# Shaping a minibinder for a bacterial purine nucleoside phosphorylase

The target, a bacterial purine nucleoside phosphorylase: MVSVLRPDGEQASQRSTPNADSTAALFDVSPLLSAAGFKHAFFTRIGGVSQFPLDSLNVAAGATGDDPAAVRENVRRCAAALGVRLEQLYFVSQIHSTDAVIIDGSEDRDEVVERKADITASRVSGVACAVRSADCVSVLLGDRRSGAVVAAHSGWRGTVANVVSAGVEVMRSLAPSPSIIAAIGPHIETCCFEVGEDVARDLASASSAGPSVIDRSFAKPHVNLRRVIRAQLVSAGVDDASIDDVPGCTVCNVERYFSFRRDADKSGRMLAAIVARSGATP

The starting minibinder, 65 residues long: FGDYFDELGDLDGFTIEQLISILETLIKFLKKVDPNSPEAKEILETMEEVIEEIIKKIKEELEKQ

Here is the predicted structure of the unmutated complex.
Amino acid sequence: MVSVLRPDGEQASQRSTPNADSTAALFDVSPLLSAAGFKHAFFTRIGGVSQFPLDSLNVAAGATGDDPAAVRENVRRCAAALGVRLEQLYFVSQIHSTDAVIIDGSEDRDEVVERKADITASRVSGVACAVRSADCVSVLLGDRRSGAVVAAHSGWRGTVANVVSAGVEVMRSLAPSPSIIAAIGPHIETCCFEVGEDVARDLASASSAGPSVIDRSFAKPHVNLRRVIRAQLVSAGVDDASIDDVPGCTVCNVERYFSFRRDADKSGRMLAAIVARSGATP
Amino acid sequence: FGDYFDELGDLDGFTIEQLISILETLIKFLKKVDPNSPEAKEILETMEEVIEEIIKKIKEELEKQ
């Protein structure tokens, strides 16, 4: 078998992954989170062991019908890329809610994955909090002061419900007066996010950005989820300069991302994760 | 299995063939759960939405003829 090595020169923000390696998970990072000392990743579909049509870094077994052993190896590779043990990498069963699970690192991850929520959070150094997606927005939060972290899953229903504001409130419950960095990961961008008129109106009402988030130059409305979520974070008290955009349309780039809108049942799921760190000494 | 259905957004964006494939997956999940559970109720409600969309798209195709 001939492995294909991709040059690192086109990585968007920084080189956190070595040259393409069939045993290493490929991911994008936020420069702001990295500069603040947070190990984190927006993983792609590349660098796992799952087979077509879930090739290759699929992290959801039940939702996709994938081989559980392949999914476990893929998650292990994600944990390795984050510098944590598999047992310290947590995600939940997402239900388009604003509910959260706070992790202290003692939990059995196999029990946590069954819990229904859309936010994972921790203040315990070395705990990795994660969400899974194929098109929905993954938002990672880190508190510069305490090192507490939040991972939030914001699909369109979660966006209408303002799940990122709930994530900021969870951060405030973990750390007094937090200094929050937020990173908005790759997702279905405006170029591809066609919706019905009712969904467009609900999303336009979901933030102070208002109807300008709707692009009406297409036959049906398209919505800019990134703009909605950025406005929600600012309204929740996150400094605009501390909000990082990690670009990438999951529909357009079939080689890099899974996408449910594009592939439906043939799509895998990608992981987005952030590791809690120790805080600064007073 | 709580994590499958979050990705089902606006169903209008899927073809009839994709919607049928989604329905088949929902049937597989329904067979794995207690029929009286909250999970079964969610699956059935989602199946109803998918079936309604399939019917809508079939009616639209017939009206073009």

The binder's first helix meets target Ala134, His153, Phe260 and Arg269. The following loop reaches target Gly196, Lys220 and Arg261, and the second helix lies along target Arg262 and Asp265. All structures and effects on binding here come from calculation, not experiment.

Each design makes one or more swaps in the running best, initially the starting binder.

## The first helix and its surroundings

What does glycine 2 to glutamine do?

Prediction: The calculation is indifferent. Gly2 only grazes target Gln94 and Ile95, and the glutamine cannot be placed reliably. Glycine stays.

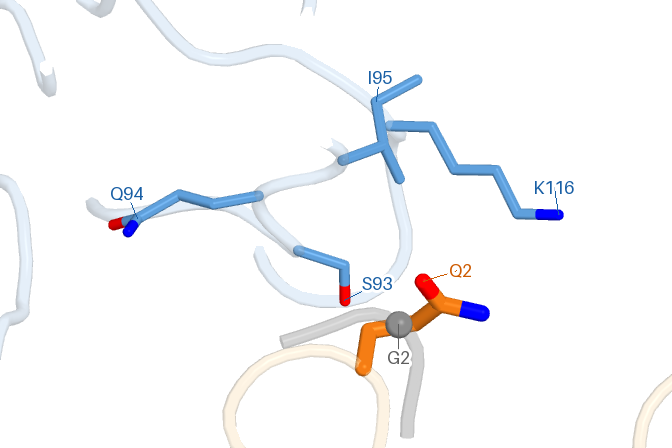
Glycine 2 (gray) to glutamine (orange), with target Gln94 and Ile95 in blue. These views use one predicted model apiece and draw its polar contacts as dashes; only those that persist from model to model count as bonds in the text.

How does aspartate 3 to glutamate fare?

Prediction: It scores about level and is dropped. Asp3 brushes target Arg132, whereas the longer glutamate packs against it and forms a salt bridge. The contacts do not explain why this brings no gain.

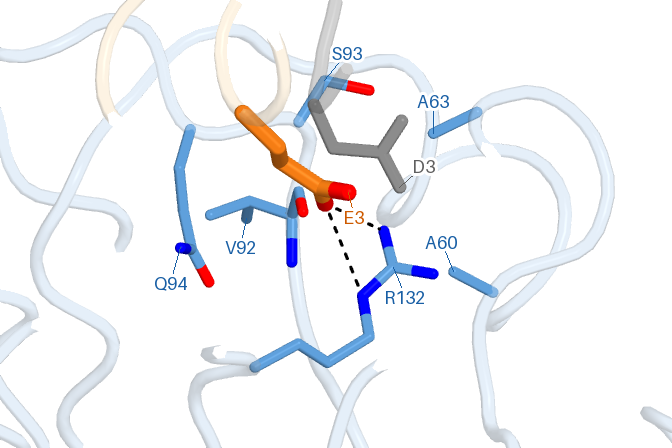
Aspartate 3 to glutamate, near target Gln94 and Arg132.

What about leucine 8 to tyrosine, aspartate 10 to leucine and threonine 25 to histidine together?

Prediction: Modelled binding hardly changes, and none is kept. Originally, Leu8 rests on target Phe260, Asp10 hydrogen-bonds to the target Gly196 backbone, and Thr25 to target Asp265. Where their replacements sit is uncertain.

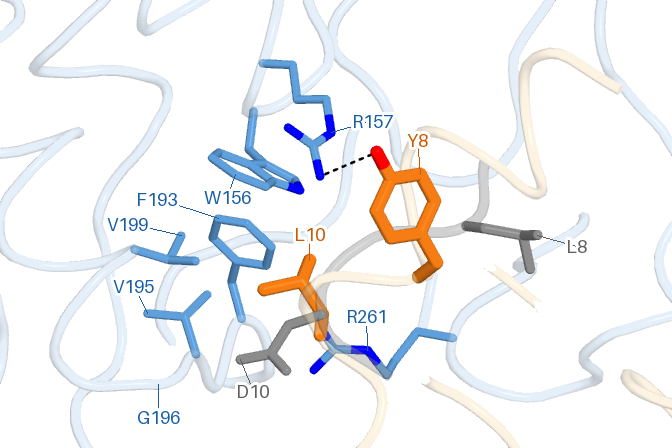
Leucine 8 to tyrosine and aspartate 10 to leucine, near target Trp156 and Gly196.

What follows from tyrosine 4 to phenylalanine with isoleucine 22 to glutamate?

Prediction: The pair is disfavored by the calculation. Tyr4 lies against target Phe260, and Ile22 skims target Phe260, Ala264 and Asp265. Glutamate might repel that aspartate, but the new geometry is unreliable and neither swap is isolated.

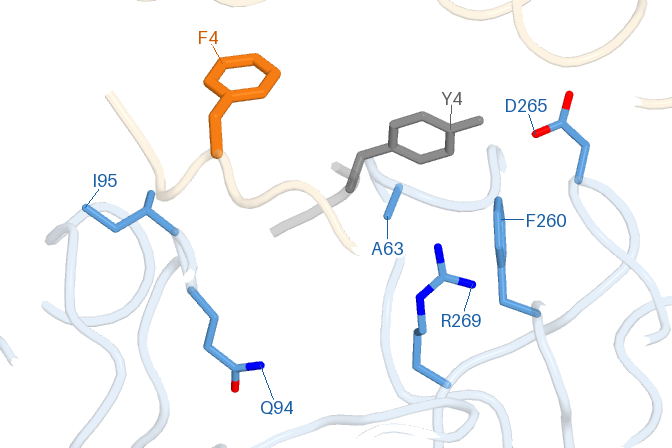
Tyrosine 4 to phenylalanine, overlaid on the earlier pose near target Phe260 and Asp265.

## Across the helices and connecting loop

Does glutamate 39 to tyrosine, in the third helix, matter?

Prediction: The design roughly ties with the running best. Glu39 has no consistent partner, while tyrosine reaches target Lys116, apparently to little effect. Glutamate stays.

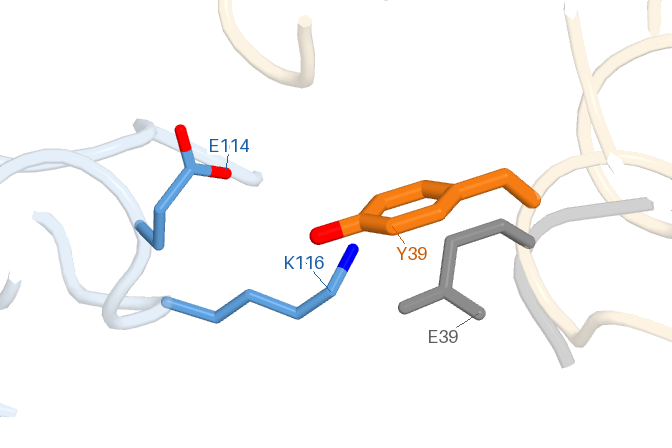
Glutamate 39 to tyrosine, beside target Glu114 and Lys116.

How about glutamate 7 to tyrosine with isoleucine 22 to lysine?

Prediction: This design is expected to bind more weakly. Glu7 hydrogen-bonds to the target Ala134 backbone and nestles against target Phe260 and Arg269. A bulky ring may fit poorly there, though Lys22 could also be responsible. Neither new residue is placed with confidence.

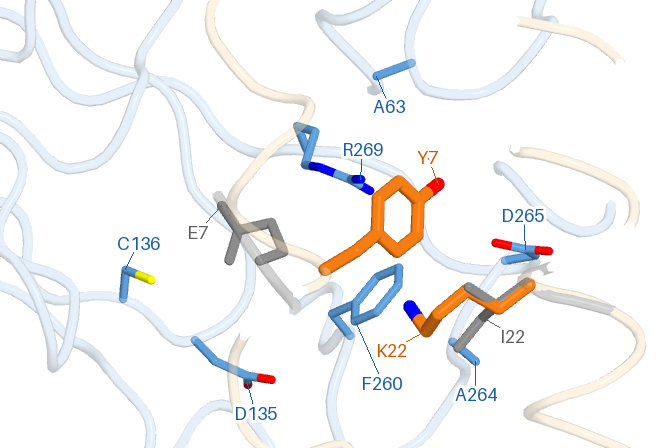
Glutamate 7 to tyrosine and isoleucine 22 to lysine, overlaid on the earlier pose near target Phe260.

What comes of aspartate 10 to isoleucine with glutamine 18 to glutamate?

Prediction: The modelled interface deteriorates. Asp10 and Gln18 hydrogen-bond to the target backbone at Gly196 and Arg262, respectively. Isoleucine's side chain cannot hydrogen-bond and glutamate lacks glutamine's donor, so both links may suffer, although the new pose is uncertain.

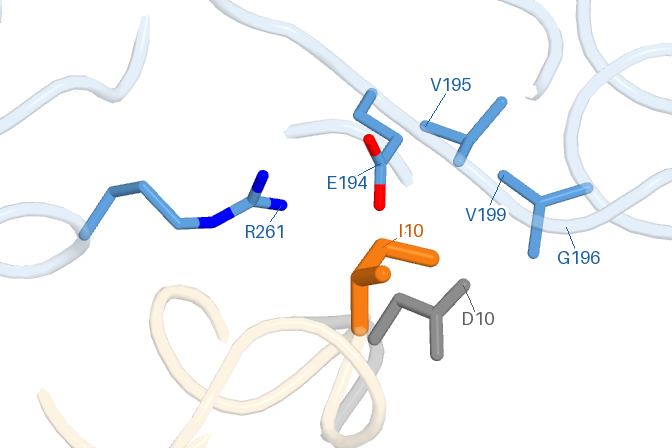
Aspartate 10 to isoleucine, near target Val195 and Gly196.

And glycine 9 to alanine with glycine 13 to arginine?

Prediction: The calculation shows no real preference, so both glycines stay. Gly9 lightly touches target Trp156 and Arg157, and Gly13 grazes target Arg261. The model cannot settle their replacements' positions.

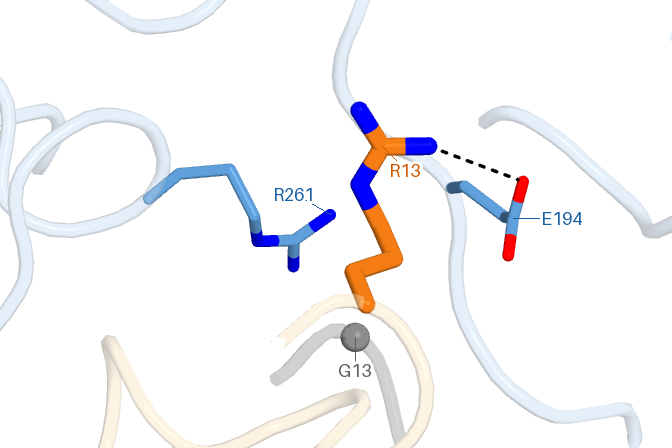
Glycine 13 to arginine, near target Glu194 and Arg261.

## Around target His153, Trp156 and Phe260

What is the effect of aspartate 6 to serine?

Prediction: The modelled interface improves, making this the running best. Asp6 packs against target His153 and hydrogen-bonds to it, while Ser6 rests on target Gln94 instead. Binder Glu7 now hydrogen-bonds to target His153 and the Cys136 backbone, and the binder's Phe5 backbone bonds to target His96. Removing a neighboring negative charge plausibly lets Glu7 settle into this polar site.

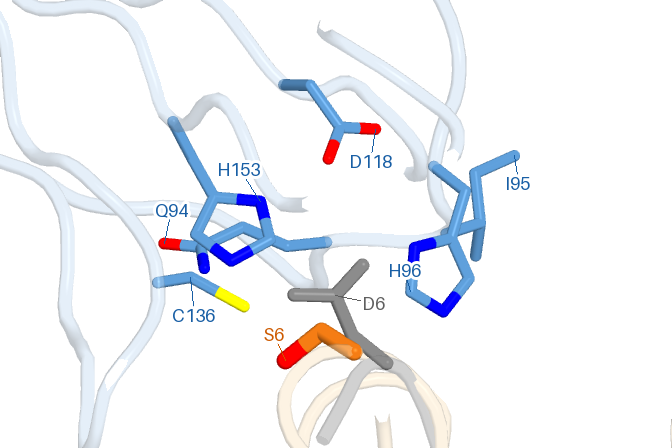
Aspartate 6 to serine, among target Gln94, His96 and His153.

How does leucine 8 to lysine with glutamate 42 to tryptophan compare?

Prediction: It scores below the running best. Leu8 contacts target Phe260, while Glu42 scarcely reaches target Lys116. Trading a hydrophobic partner of that ring for a charged one may be costly, but the swaps come together and their placement is doubtful.

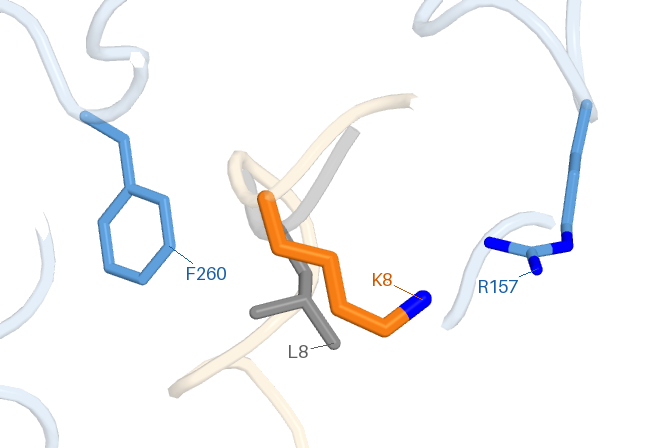
Leucine 8 to lysine, near target Arg157 and Phe260.

What happens with leucine 8 to methionine, glycine 9 to glutamine and phenylalanine 14 to tyrosine?

Prediction: Tighter binding is expected, and all three carry forward. Met8 preserves the packing against target Phe260, as Tyr14 does against target Phe260 and Arg261. Where glycine offered little, Gln9 lies against target Trp156 and Phe193 and hydrogen-bonds to the Trp156 backbone. That is the most visible change, though the credit belongs to the group.

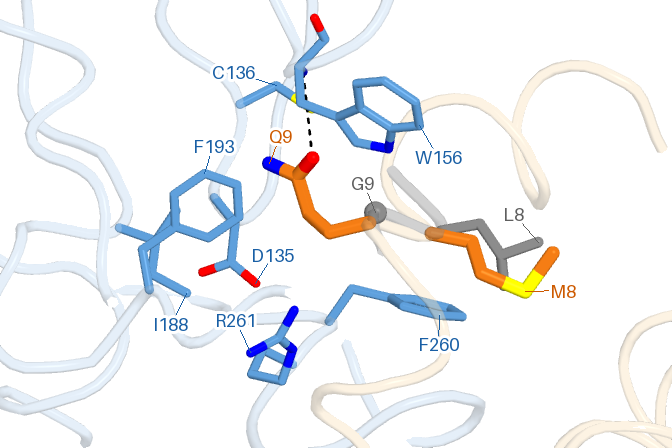
Leucine 8 to methionine and glycine 9 to glutamine, near target Trp156, Phe193 and Phe260.

Does phenylalanine 5 to methionine make a difference?

Prediction: The two score alike, so Phe5 stays. Both hydrogen-bond to target His96 through their backbone, which needs no particular side chain. Elsewhere, binder Tyr4 gains a backbone bond to target Arg269, while binder Ser6 loses one to target His96.

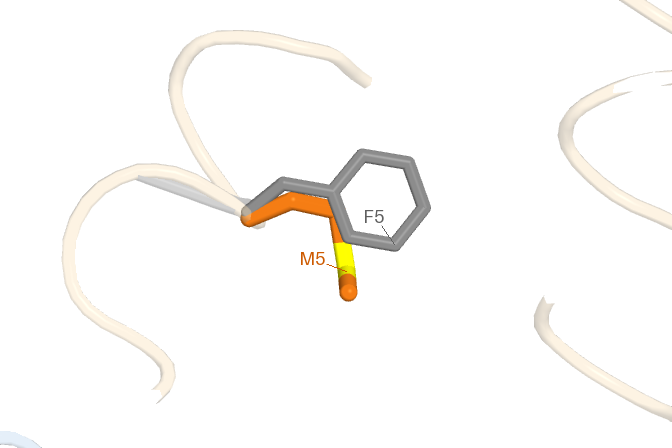
Phenylalanine 5 to methionine, with no target residue close enough to draw.

What does tyrosine 4 to phenylalanine do alone?

Prediction: It is favored by the calculation and kept. Without the hydroxyl, the ring still meets target Phe260 and Asp265 and adds target Ala63, while its backbone hydrogen-bonds to target Arg269. Binder Ser21 gains a bond to target Lys266, and binder Ile22 settles against target Ala264. This suggests that Glu22 hurt the earlier pairing, although the surrounding sequence has since changed.

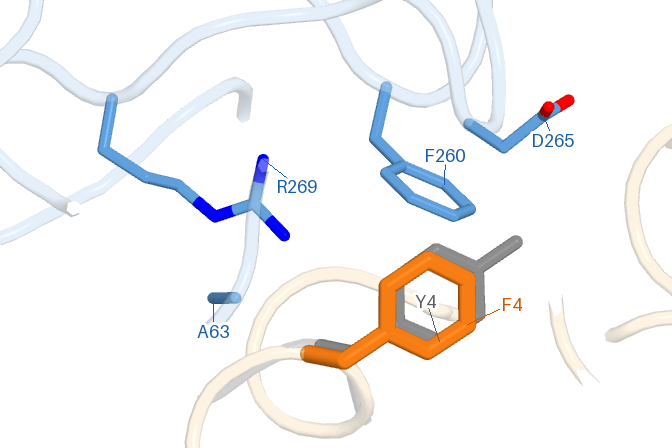
Tyrosine 4 to phenylalanine, among target Ala63, Phe260 and Arg269.

## The loop and its flanking helices

What about aspartate 10 to proline with aspartate 12 to glutamate?

Prediction: The pair scores above the running best and replaces it. Pro10 gives up the hydrogen bond to target Gly196 but keeps a backbone bond to target Arg261. Its packing extends from target Val195 and Val199 to Trp156 and Phe193, a hydrophobic patch that plausibly suits a nonpolar ring.

Glu12 lacks Asp12's salt bridge to target Lys220 and sits near a different target acid, Asp198 rather than Glu194. Binder Phe4 loses its new contacts, and binder Gln9 trades its hydrogen bond for packing against target Asp135 and Arg261. Neither swap can be credited alone.

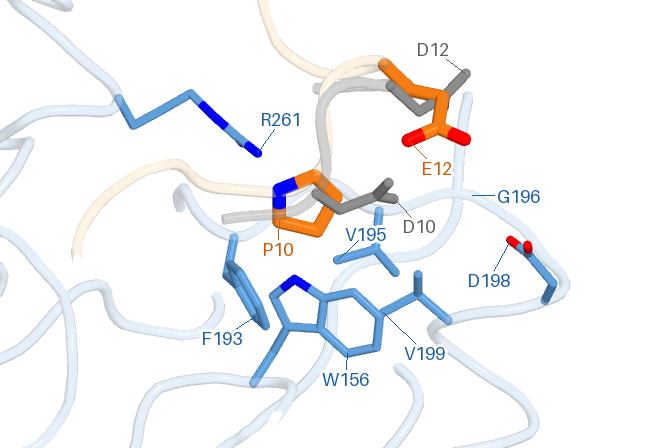
Aspartate 10 to proline and aspartate 12 to glutamate, near target Trp156, Phe193 and Asp198.

How does glutamine 9 to glutamate with proline 10 to aspartate fare?

Prediction: The calculation disfavors it. Glu9 and Asp10 hydrogen-bond to the target backbone at Trp156 and Gly196, and binder Glu12 gains a salt bridge to target Lys220. However, proline's aromatic contacts disappear, and drawing two acids out of water beside hydrophobic residues may cost more than the new bonds repay.

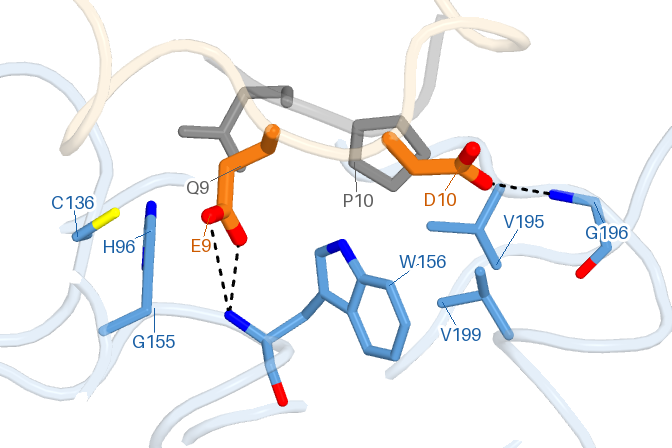
Glutamine 9 to glutamate and proline 10 to aspartate, near target Trp156 and Gly196.

What results from glutamate 7 to methionine, glutamate 12 to threonine and threonine 25 to histidine?

Prediction: The design is predicted to bind far more weakly. Met7 retains most of Glu7's packing but loses its hydrogen bonds to target Ala134, Cys136 and His153. Thr12 gains bonds to target Glu194 and Lys220, His25 still bonds to target Asp265, and binder Asp3 shifts its salt bridge from target Arg132 to Arg269. Losing Glu7's network is a plausible cause, though it is not tested alone.

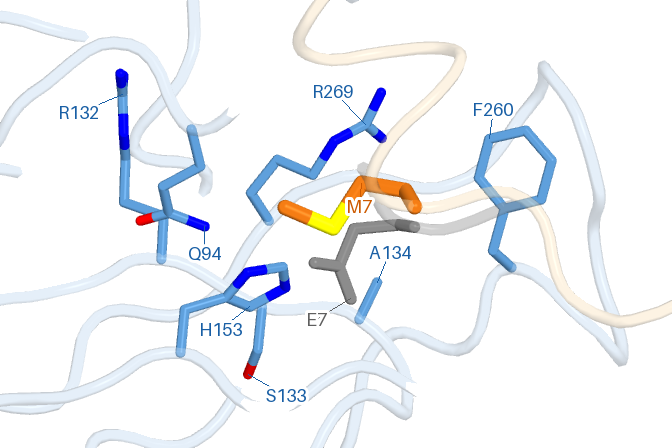
Glutamate 7 to methionine, among target Ala134, His153 and Phe260.

What does isoleucine 22 to serine do?

Prediction: The modelled interface deteriorates, so isoleucine stays. Ile22 presses against target Phe260 and Ala264, whereas small, polar serine only brushes target Ala264 and Asp265. Lost hydrophobic packing is the likely reason.

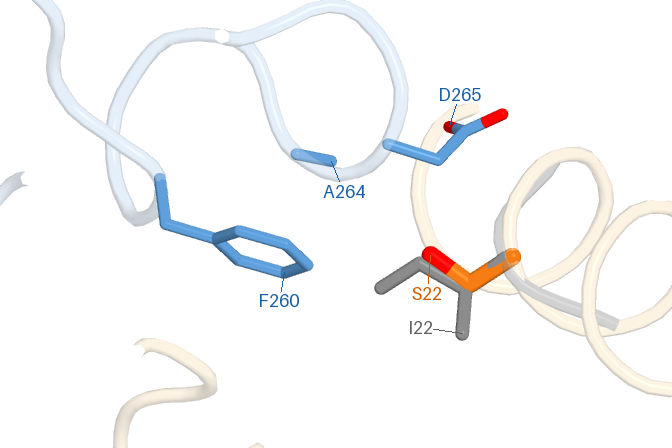
Isoleucine 22 to serine, near target Phe260, Ala264 and Asp265.

## The whole interface

The overall best design: FGDFFSEMQPLEGYTIEQLISILETLIKFLKKVDPNSPEAKEILETMEEVIEEIIKKIKEELEKQ

It carries Phe4, Ser6, Met8, Gln9, Pro10, Glu12 and Tyr14, scores far above the start, and has a confidently modelled interface.

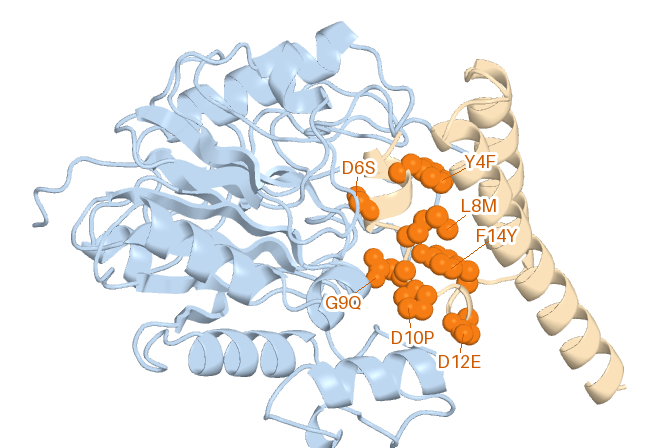
The final complex, with the target pale blue, the binder pale orange and changed side chains as orange spheres.

The predictions favor a polar anchor flanked by hydrophobic packing. Binder Glu7 supplies the anchor, bonding to target His153 and nearby backbone, with a small, neutral serine at position 6. Binder positions 4, 8, 14 and 22 surround target Phe260 with aromatic or hydrophobic side chains. At positions 9 and 10, the favored combinations put uncharged glutamine and proline near target Trp156 and Phe193. Polar Gln18, Ser21 and Thr25 on the binder add hydrogen bonds, though their individual value is untested.

The calculations argue against serine at binder position 22. Less certainly, because the evidence comes from combined swaps, they also discourage replacing Glu7, charging positions 8 or 22, and pairing acids at 9 and 10.